Editing an antibody against an Azospirillum helix-turn-helix protein

The target is a helix-turn-helix domain-containing protein from Azospirillum, or possibly one domain of it: MGDSANGRGGKPHGEALADDMLEGAEQIGAFMGLKPRQVYHLQDKLPVFQIGAKLFARKSTIVRWIAEQEGRAAQ

The starting antibody Fv has these heavy and light variable domains: VH: QVQLVQSGAEMKKPGASVKVSCKASGYTFTDYRMHWVRQAPGQGLEWMGWISPYNGNTNYAQKFQDWVTMTRDTSINTAYMELRLRSDDTAVYYCARLVPPDPDDDDSDWGQGTLVTVSS VL: DIQMTQSPSFLSASVGDRVTITCRASQGIEKYLAWYQQKPGKAPKLLIYAASKLARGVPSRFGGSGSGTEFTLTISSLQPEDFATYYCQQLHDYPLTFGPGTKVEIK

Co-folded model of the target and the binder:
Amino acid sequence: MGDSANGRGGKPHGEALADDMLEGAEQIGAFMGLKPRQVYHLQDKLPVFQIGAKLFARKSTIVRWIAEQEGRAAQ
Amino acid sequence: QVQLVQSGAEMKKPGASVKVSCKASGYTFTDYRMHWVRQAPGQGLEWMGWISPYNGNTNYAQKFQDWVTMTRDTSINTAYMELRLRSDDTAVYYCARLVPPDPDDDDSDWGQGTLVTVSS
Amino acid sequence: DIQMTQSPSFLSASVGDRVTITCRASQGIEKYLAWYQQKPGKAPKLLIYAASKLARGVPSRFGGSGSGTEFTLTISSLQPEDFATYYCQQLHDYPLTFGPGTKVEIK
Repeated sequence: MGDSANGRGGKPHGEALADDMLEGAEQIGAFMGLKPRQVYHLQDKLPVFQIGAKLFARKSTIVRWIAEQEGRAAQ
Repeated sequence: QVQLVQSGAEMKKPGASVKVSCKASGYTFTDYRMHWVRQAPGQGLEWMGWISPYNGNTNYAQKFQDWVTMTRDTSINTAYMELRLRSDDTAVYYCARLVPPDPDDDDSDWGQGTLVTVSS
Repeated sequence: DIQMTQSPSFLSASVGDRVTITCRASQGIEKYLAWYQQKPGKAPKLLIYAASKLARGVPSRFGGSGSGTEFTLTISSLQPEDFATYYCQQLHDYPLTFGPGTKVEIK
């Protein structure tokens, strides 16, 4: 049974790291509504990190980052 | 259309340094890491490292760590690769975007190359 | 470092032939593999990324497959303009190593 709600975005508290982690540009892109190529293009501006050359991101970090972008744009 | 235009050929002696420039146009310079790749005459391709024009961070191949310095000037959309030369550093040096190309800017992901010749 | 090998080092084929080039990685790289075409005196041109995805503007006769440690580039019907050297590159771990190249000549 899948316990995580698909499409809700990251959950910053009460979850194991494995449930909060996105691996690779495809998973990151699917979570953010971006194509994998866009994730690669924007990697230095997105809240992603690398192990080797492979991209990772936490869902919770992405959600917080998006909130920051929304607040900045409202100003 | 994307263009990466590099500085011209250089002839140097061992122990000198060379600074190759790569001027970008046709895309947002700060959105993409700039990679440097070299190719010795008649040989294959060798990755040297990248620089992020956004924040200036670099990642060098271990082989070049003490020899190369990559910089950029975002006011003129230009990346630089400076190398302290040894006798075996004769090669064509390329700047490149190595991420998959965007469908809207597919004209060039590589500069034309800069031949650096090192001779005693 | 991840070593990349290619086979064959050299091949000669006729226009219309199906050509297959193999690239092997010394350890698993998932699908983080690109293929490039390089003609004499020119910069490399991206053909395939993510092992199997065709880059924009690349003819559909080019195809890529594989994952892990073994990868292939296929040209389904060789054309005169396909005379070039082909390189694979892994994008899984730094340094981002290239294969040694495969030179394709037209008979």

The site includes target residues P36, R37 and Y40 through K45 in helices, E23, Q50 and K54 in strands, and G24, G52 and A53 in loops. The heavy chain mainly faces the helical part, and the light chain faces Q50 to K54. Antibody residues are marked heavy or light and numbered sequentially along each chain.

All structures and binding effects here are computed, not measured in a laboratory. Each round edits the current lead, initially the starting antibody, and is compared with it.

Round 1 makes heavy D31E in CDR-H1, where the aspartate forms a salt bridge with target K45. The edit is predicted to be neutral, and the lead is unchanged. The longer glutamate rests against target H41 and gives up the bridge, while CDR-H3 gains contacts with target Y40 and A53 and loses one with R37. These gains and losses may cancel.

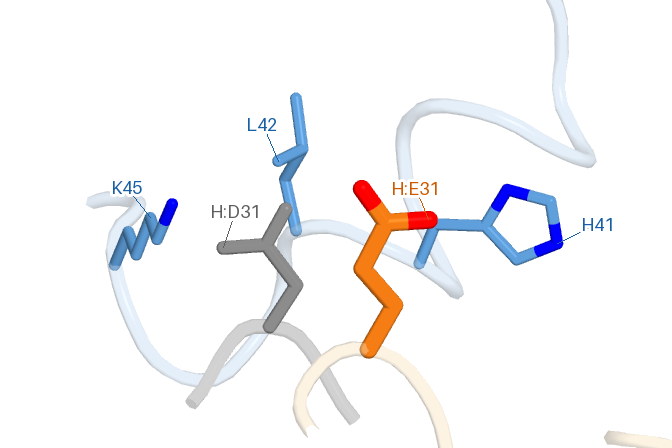
Heavy D31E near target H41, L42 and K45, with the old side chain gray, the new one orange and target residues blue. These views use one predicted model apiece and draw its polar contacts as dashes; the text goes by what most predictions agree on, which may be fewer bonds.

Round 2 combines heavy D31I with heavy P101S. The aspartate pairs with target K45, and the CDR-H3 proline grazes target R37 and H41. Computed binding goes down, and the variant cannot be placed reliably on the target. Isoleucine cannot form a salt bridge and serine may loosen the loop, so either could be responsible.

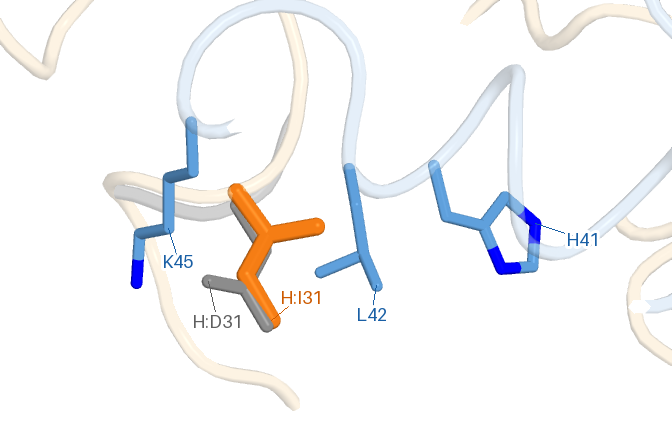
Heavy D31I laid onto the lead's pose, near target H41, L42 and K45.

Round 3 pairs heavy D31E with heavy P103A, replacing the partner of target K45 and a CDR-H3 proline that lies against target R37. The pair is predicted to be beneficial and becomes the current lead. Heavy E31 only brushes target H41, but heavy A103 now meets target P36 and Y40. Heavy P101 reaches target A53, and heavy D102 touches target K54 and hydrogen bonds to the backbone of target A25. Since heavy D31E alone is neutral, the alanine probably makes the difference, perhaps by letting the loop resettle.

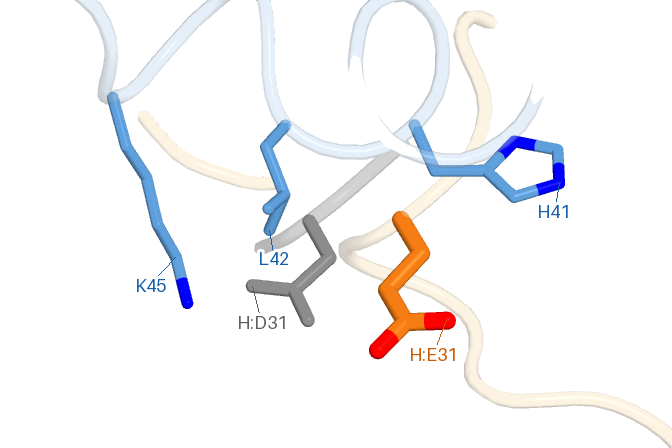
Heavy D31E beside target H41, L42 and K45.

Round 4 brings in light Y32N and light L91R. The CDR-L1 tyrosine lies along target K54 and hydrogen bonds to it, while the CDR-L3 leucine skims target A53. The calculation strongly disfavors the pair and finds no dependable binding arrangement. Losing a ring that supports the lysine could be costly, as could adding a positive charge near it.

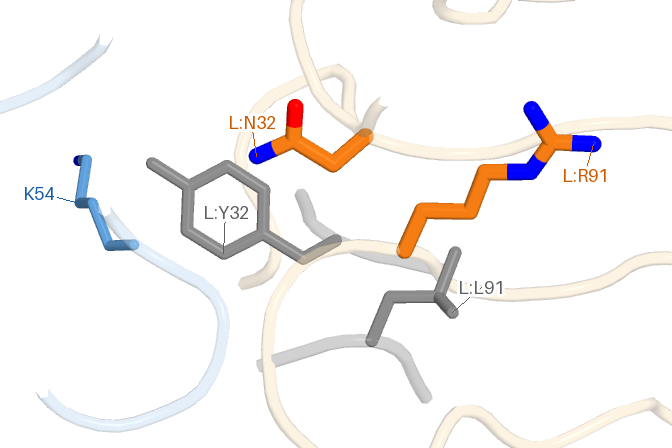
Light Y32N and light L91R, with target K54.

Round 5 tries heavy P101I and light D93N. The proline sits against target Y40 and A53, and the aspartate has marginal contact with target G52 and A53. Computed binding falls sharply, leaving the pose uncertain. A bulky branched residue might distort CDR-H3, or the lost charge might matter, but the two effects cannot be separated.

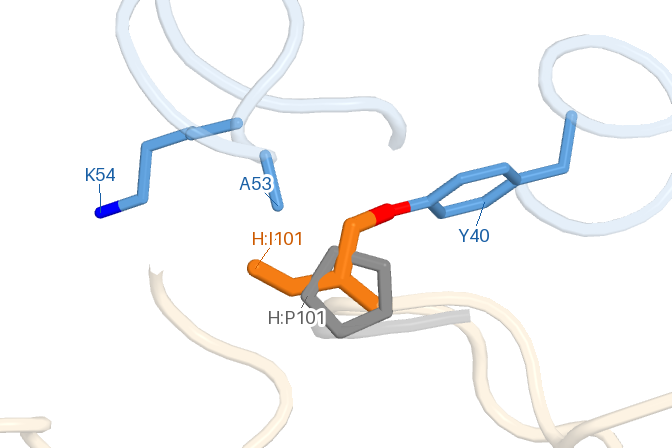
Heavy P101I near target Y40, A53 and K54.

Round 6 makes heavy R33S and light Y94R. The CDR-H1 arginine forms a salt bridge with target D44 and hydrogen bonds to target Q43 and Q50. The CDR-L3 tyrosine also bonds to target Q50 and covers G52 and A53. The combination is predicted to be strongly deleterious, with no trustworthy pose. Both partners of target Q50 change at once, and serine is probably too short to replace the arginine's bonds.

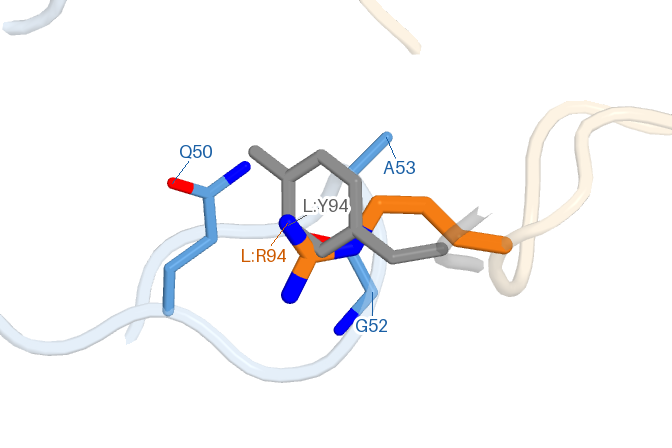
Light Y94R near target Q50, G52 and A53.

Round 7 changes CDR-L3 with light H92W and light Y94L. The histidine makes a backbone-to-backbone hydrogen bond with target A53, and the tyrosine contacts target Q50, G52 and A53. Computed binding drops steeply, and no clear pose emerges. Leucine keeps a nonpolar surface but cannot hydrogen bond through its side chain, and the large tryptophan may also crowd the loop.

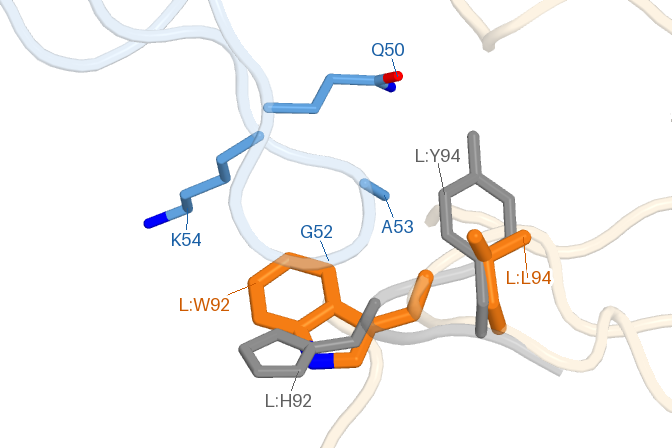
Light H92W and light Y94L, with target Q50, G52, A53 and K54.

Round 8 makes light Y94D alone, replacing the same tyrosine at target Q50, G52 and A53. It is strongly disfavored by the calculation, which cannot settle on a pose. This time the loss belongs to one position. Target glycine and alanine leave their backbone exposed to a flat ring, and a short, charged aspartate probably can neither cover them nor reach Q50.

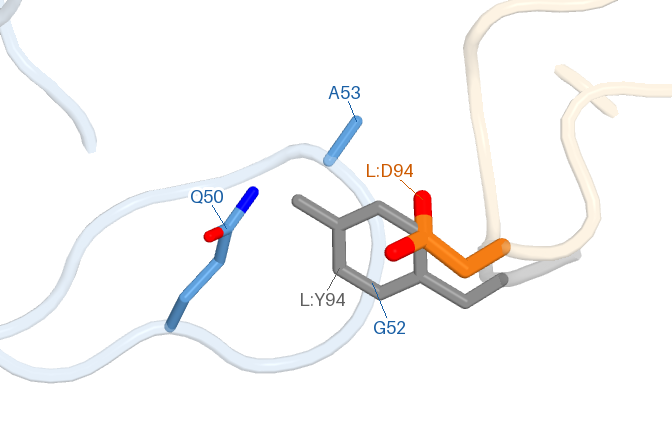
Light Y94D near target Q50, G52 and A53.

Round 9 introduces heavy Y54E in CDR-H2, whose tyrosine leans on target D44 and K45. The edit is predicted to be deleterious. Glutamate still touches both residues but gains no salt bridge to the lysine. It probably offers less surface than the ring while putting a negative charge beside target D44.

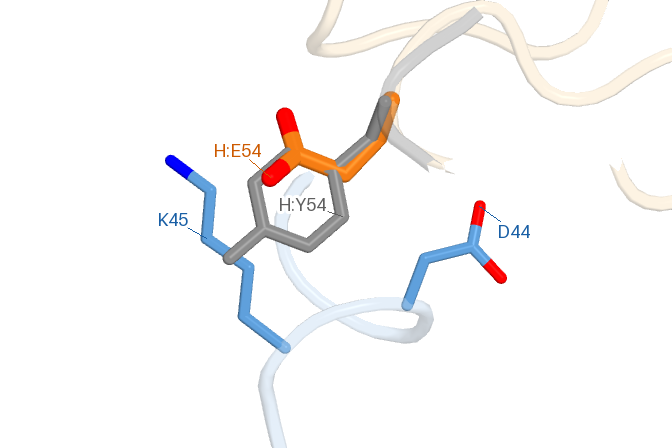
Heavy Y54E beside target D44 and K45.

Round 10 combines heavy R33T with light D93L. The arginine links target Q43, D44 and Q50, whereas the aspartate just reaches target G52 and A53. Computed binding goes far down, and the placement is unreliable. Threonine lacks the arginine's length and charge, a plausible cause, although the leucine may contribute.

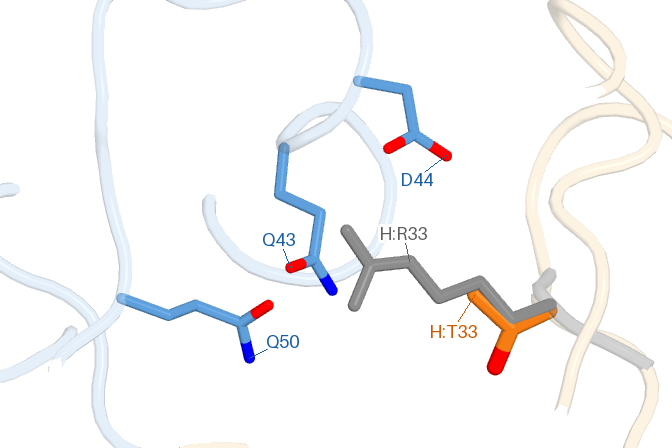
Heavy R33T laid onto the lead's pose, near target Q43, D44 and Q50.

Round 11 makes heavy Y32G, removing a CDR-H1 ring that rests on target H41 and hydrogen bonds to it. The calculation favors the edit, and it joins the current lead. The glycine bonds to target H41 backbone to backbone. Heavy R97 also gains a hydrogen bond to that histidine and heavy E31 meets target L42, though heavy D102 leaves target K54. Removing the ring seems to let the surrounding residues fit more closely, so a side chain that makes contacts can still be in the way.

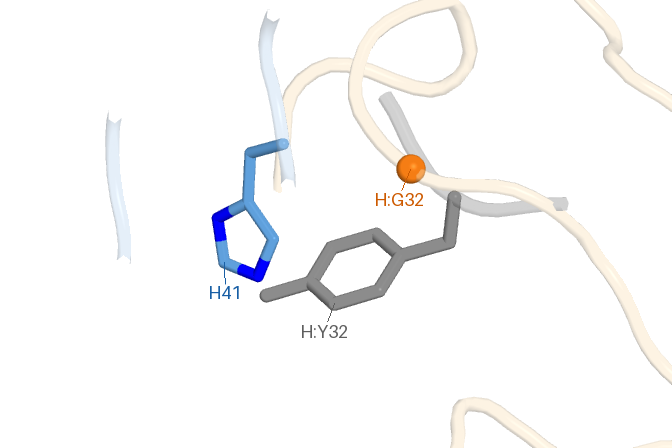
Heavy Y32G beside target H41.

Round 12 tries heavy G32E and light Y94V. The glycine holds the backbone bond to target H41, and the tyrosine spans target Q50, G52 and A53. The pair is predicted to be highly deleterious, and its pose is unresolved. Valine lacks the ring and hydroxyl, like the other replacements at light 94, while glutamate may refill the space opened near target H41.

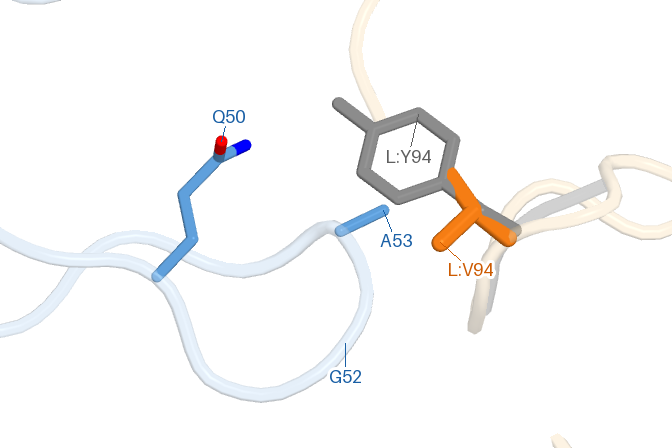
Light Y94V near target Q50, G52 and A53.

Round 13 makes heavy R33H and heavy Y54F. The arginine engages target Q43, D44 and Q50, and the tyrosine lies over target D44 and K45. Computed binding goes down. Phenylalanine keeps both contacts. Histidine touches target Q43 and hydrogen bonds to D44, but the salt bridge and the bonds to Q43 and Q50 disappear, as does the bond from heavy R97 to target H41. The contacts point toward the histidine, without excluding a cost from the missing tyrosine hydroxyl.

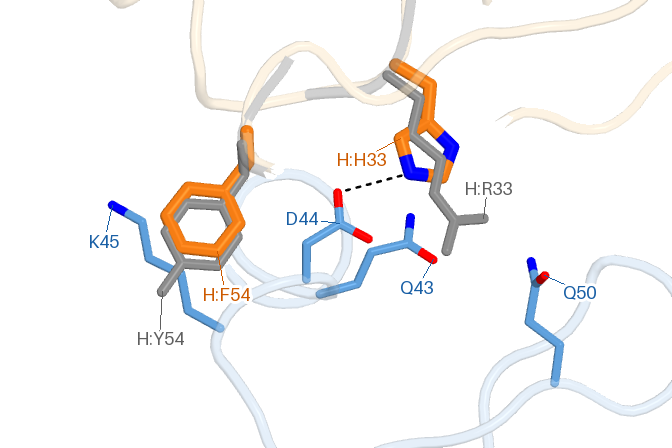
Heavy R33H and heavy Y54F, with target Q43, D44, K45 and Q50.

Round 14 pairs heavy R33Q with light E30T. Each old residue forms a salt bridge, the arginine with target D44 and the CDR-L1 glutamate with target K54, though the glutamate also sits near the like-charged target E23. The variant is heavily disfavored by the calculation. Glutamine keeps only a hydrogen bond to target Q43, and threonine makes no lasting contact. Losing both bridges apparently outweighs any relief of repulsion.

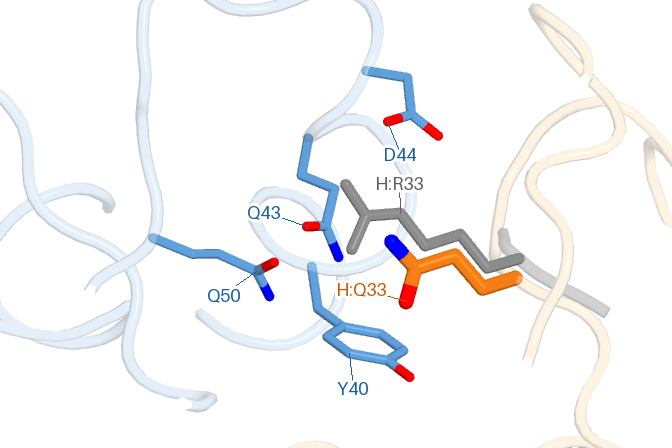
Heavy R33Q among target Y40, Q43, D44 and Q50.

Round 15 introduces heavy R33Y and heavy D102V. The arginine bonds to target Q43, D44 and Q50, and the aspartate to target Y40 and the backbone of A25. Computed binding falls a long way, with no credible pose. Tyrosine cannot supply the positive charge and valine has no polar group, so both edits may remove useful bonds.

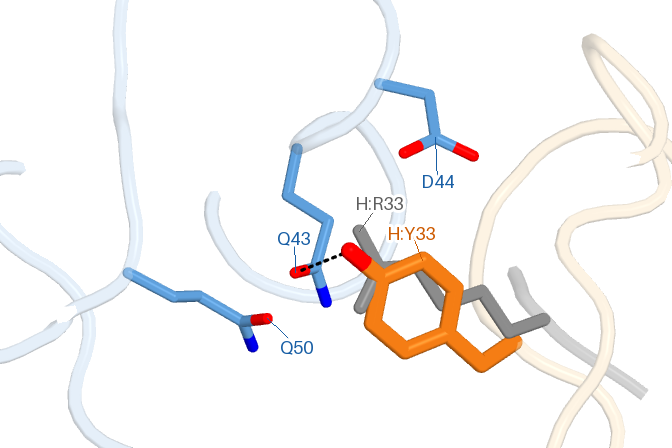
Heavy R33Y near target Q43, D44 and Q50.

Round 16 makes heavy P101T and light H92F. The proline rests against target Y40, and the histidine bonds through its backbone to target A53. The pair is predicted to be beneficial, and both edits enter the current lead. Threonine only brushes target Y40. Phenylalanine keeps the backbone bond and adds contact with target K54, whose long hydrocarbon stem suits a nonpolar ring. That may explain the gain, though neither edit is tested alone.

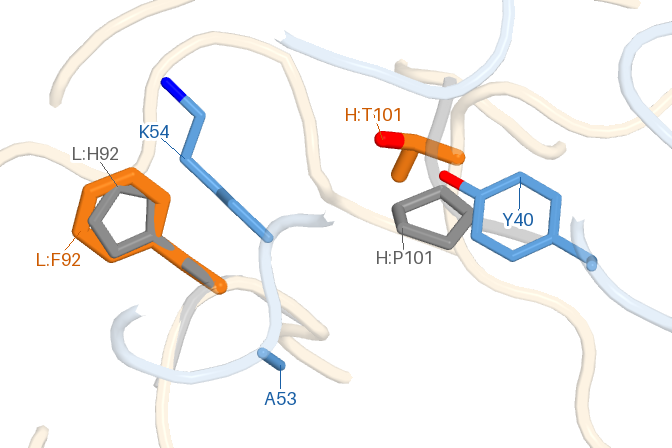
Light H92F and heavy P101T, with target Y40, A53 and K54.

Round 17 makes heavy S52R in CDR-H2, where the serine hydrogen bonds to target D44. The edit is predicted to be strongly deleterious, and the pose becomes uncertain. Although arginine complements an aspartate's charge, heavy R33 already fills that role. A second one probably crowds the spot and repels the first.

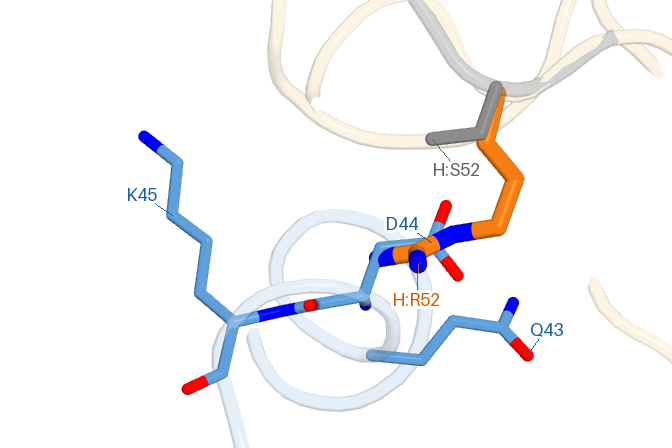
Heavy S52R laid onto the lead's pose, near target Q43, D44 and K45.

Round 18 combines heavy R33N with heavy D102Y. The arginine contacts target Q43, D44 and Q50, while the aspartate now only grazes target P36. The calculation strongly disfavors the pair and gives no reliable placement. Short, neutral asparagine is unlikely to preserve the arginine's network, and the tyrosine may be too bulky beside the target helix.

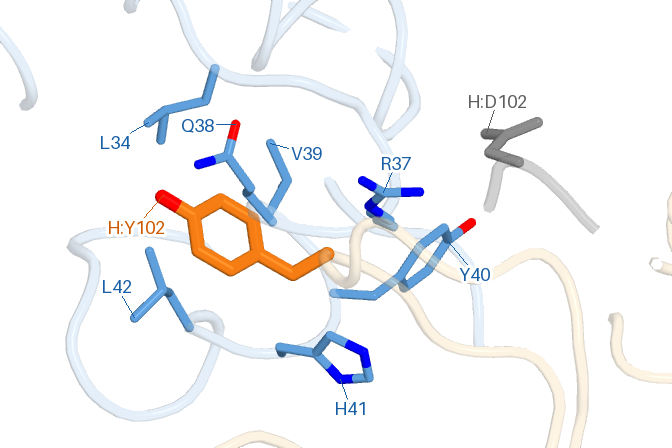
Heavy D102Y laid onto the lead's pose, near target L34 and R37 through L42.

The best design overall is the lead from round 16, carrying heavy D31E, Y32G, P101T and P103A with light H92F. Its predicted binding is far better than that of the starting antibody, and its interface is modelled with confidence. Its sequences are: VH: QVQLVQSGAEMKKPGASVKVSCKASGYTFTEGRMHWVRQAPGQGLEWMGWISPYNGNTNYAQKFQDWVTMTRDTSINTAYMELRLRSDDTAVYYCARLVPTDADDDDSDWGQGTLVTVSS VL: DIQMTQSPSFLSASVGDRVTITCRASQGIEKYLAWYQQKPGKAPKLLIYAASKLARGVPSRFGGSGSGTEFTLTISSLQPEDFATYYCQQLFDYPLTFGPGTKVEIK

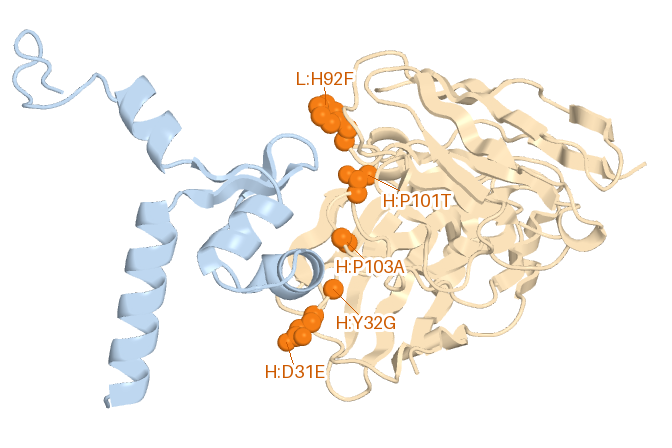
The final complex, with the target pale blue, the antibody pale orange and side chains that differ from the start as orange spheres.

On the heavy chain, the predictions favor a long, positive arginine at 33 to join target Q43, D44 and Q50. Every variant replacing it loses ground, though each carries a second edit. They also favor a small hydrogen-bonding serine at heavy 52 and an aromatic ring at heavy 54 around target D44. Glycine at heavy 32 appears to give its backbone and heavy R97 access to target H41. An acid suits heavy 31, where glutamate bridges to target K45 in the final model, and heavy V99 and P100 provide nonpolar contact with target Y40.

On the light chain, the predictions favor tyrosine at 94, with its ring over target G52 and A53 and a hydrogen bond to Q50. Target K54 appears best served by the charge of light E30 and the rings of light Y32 and F92, with the backbone bond from light 92 to target A53 preserved. The changes to avoid are those that shorten or neutralize heavy R33, strip the ring from light Y94, or place an acid at heavy 54 or a bulky positive residue at heavy 52.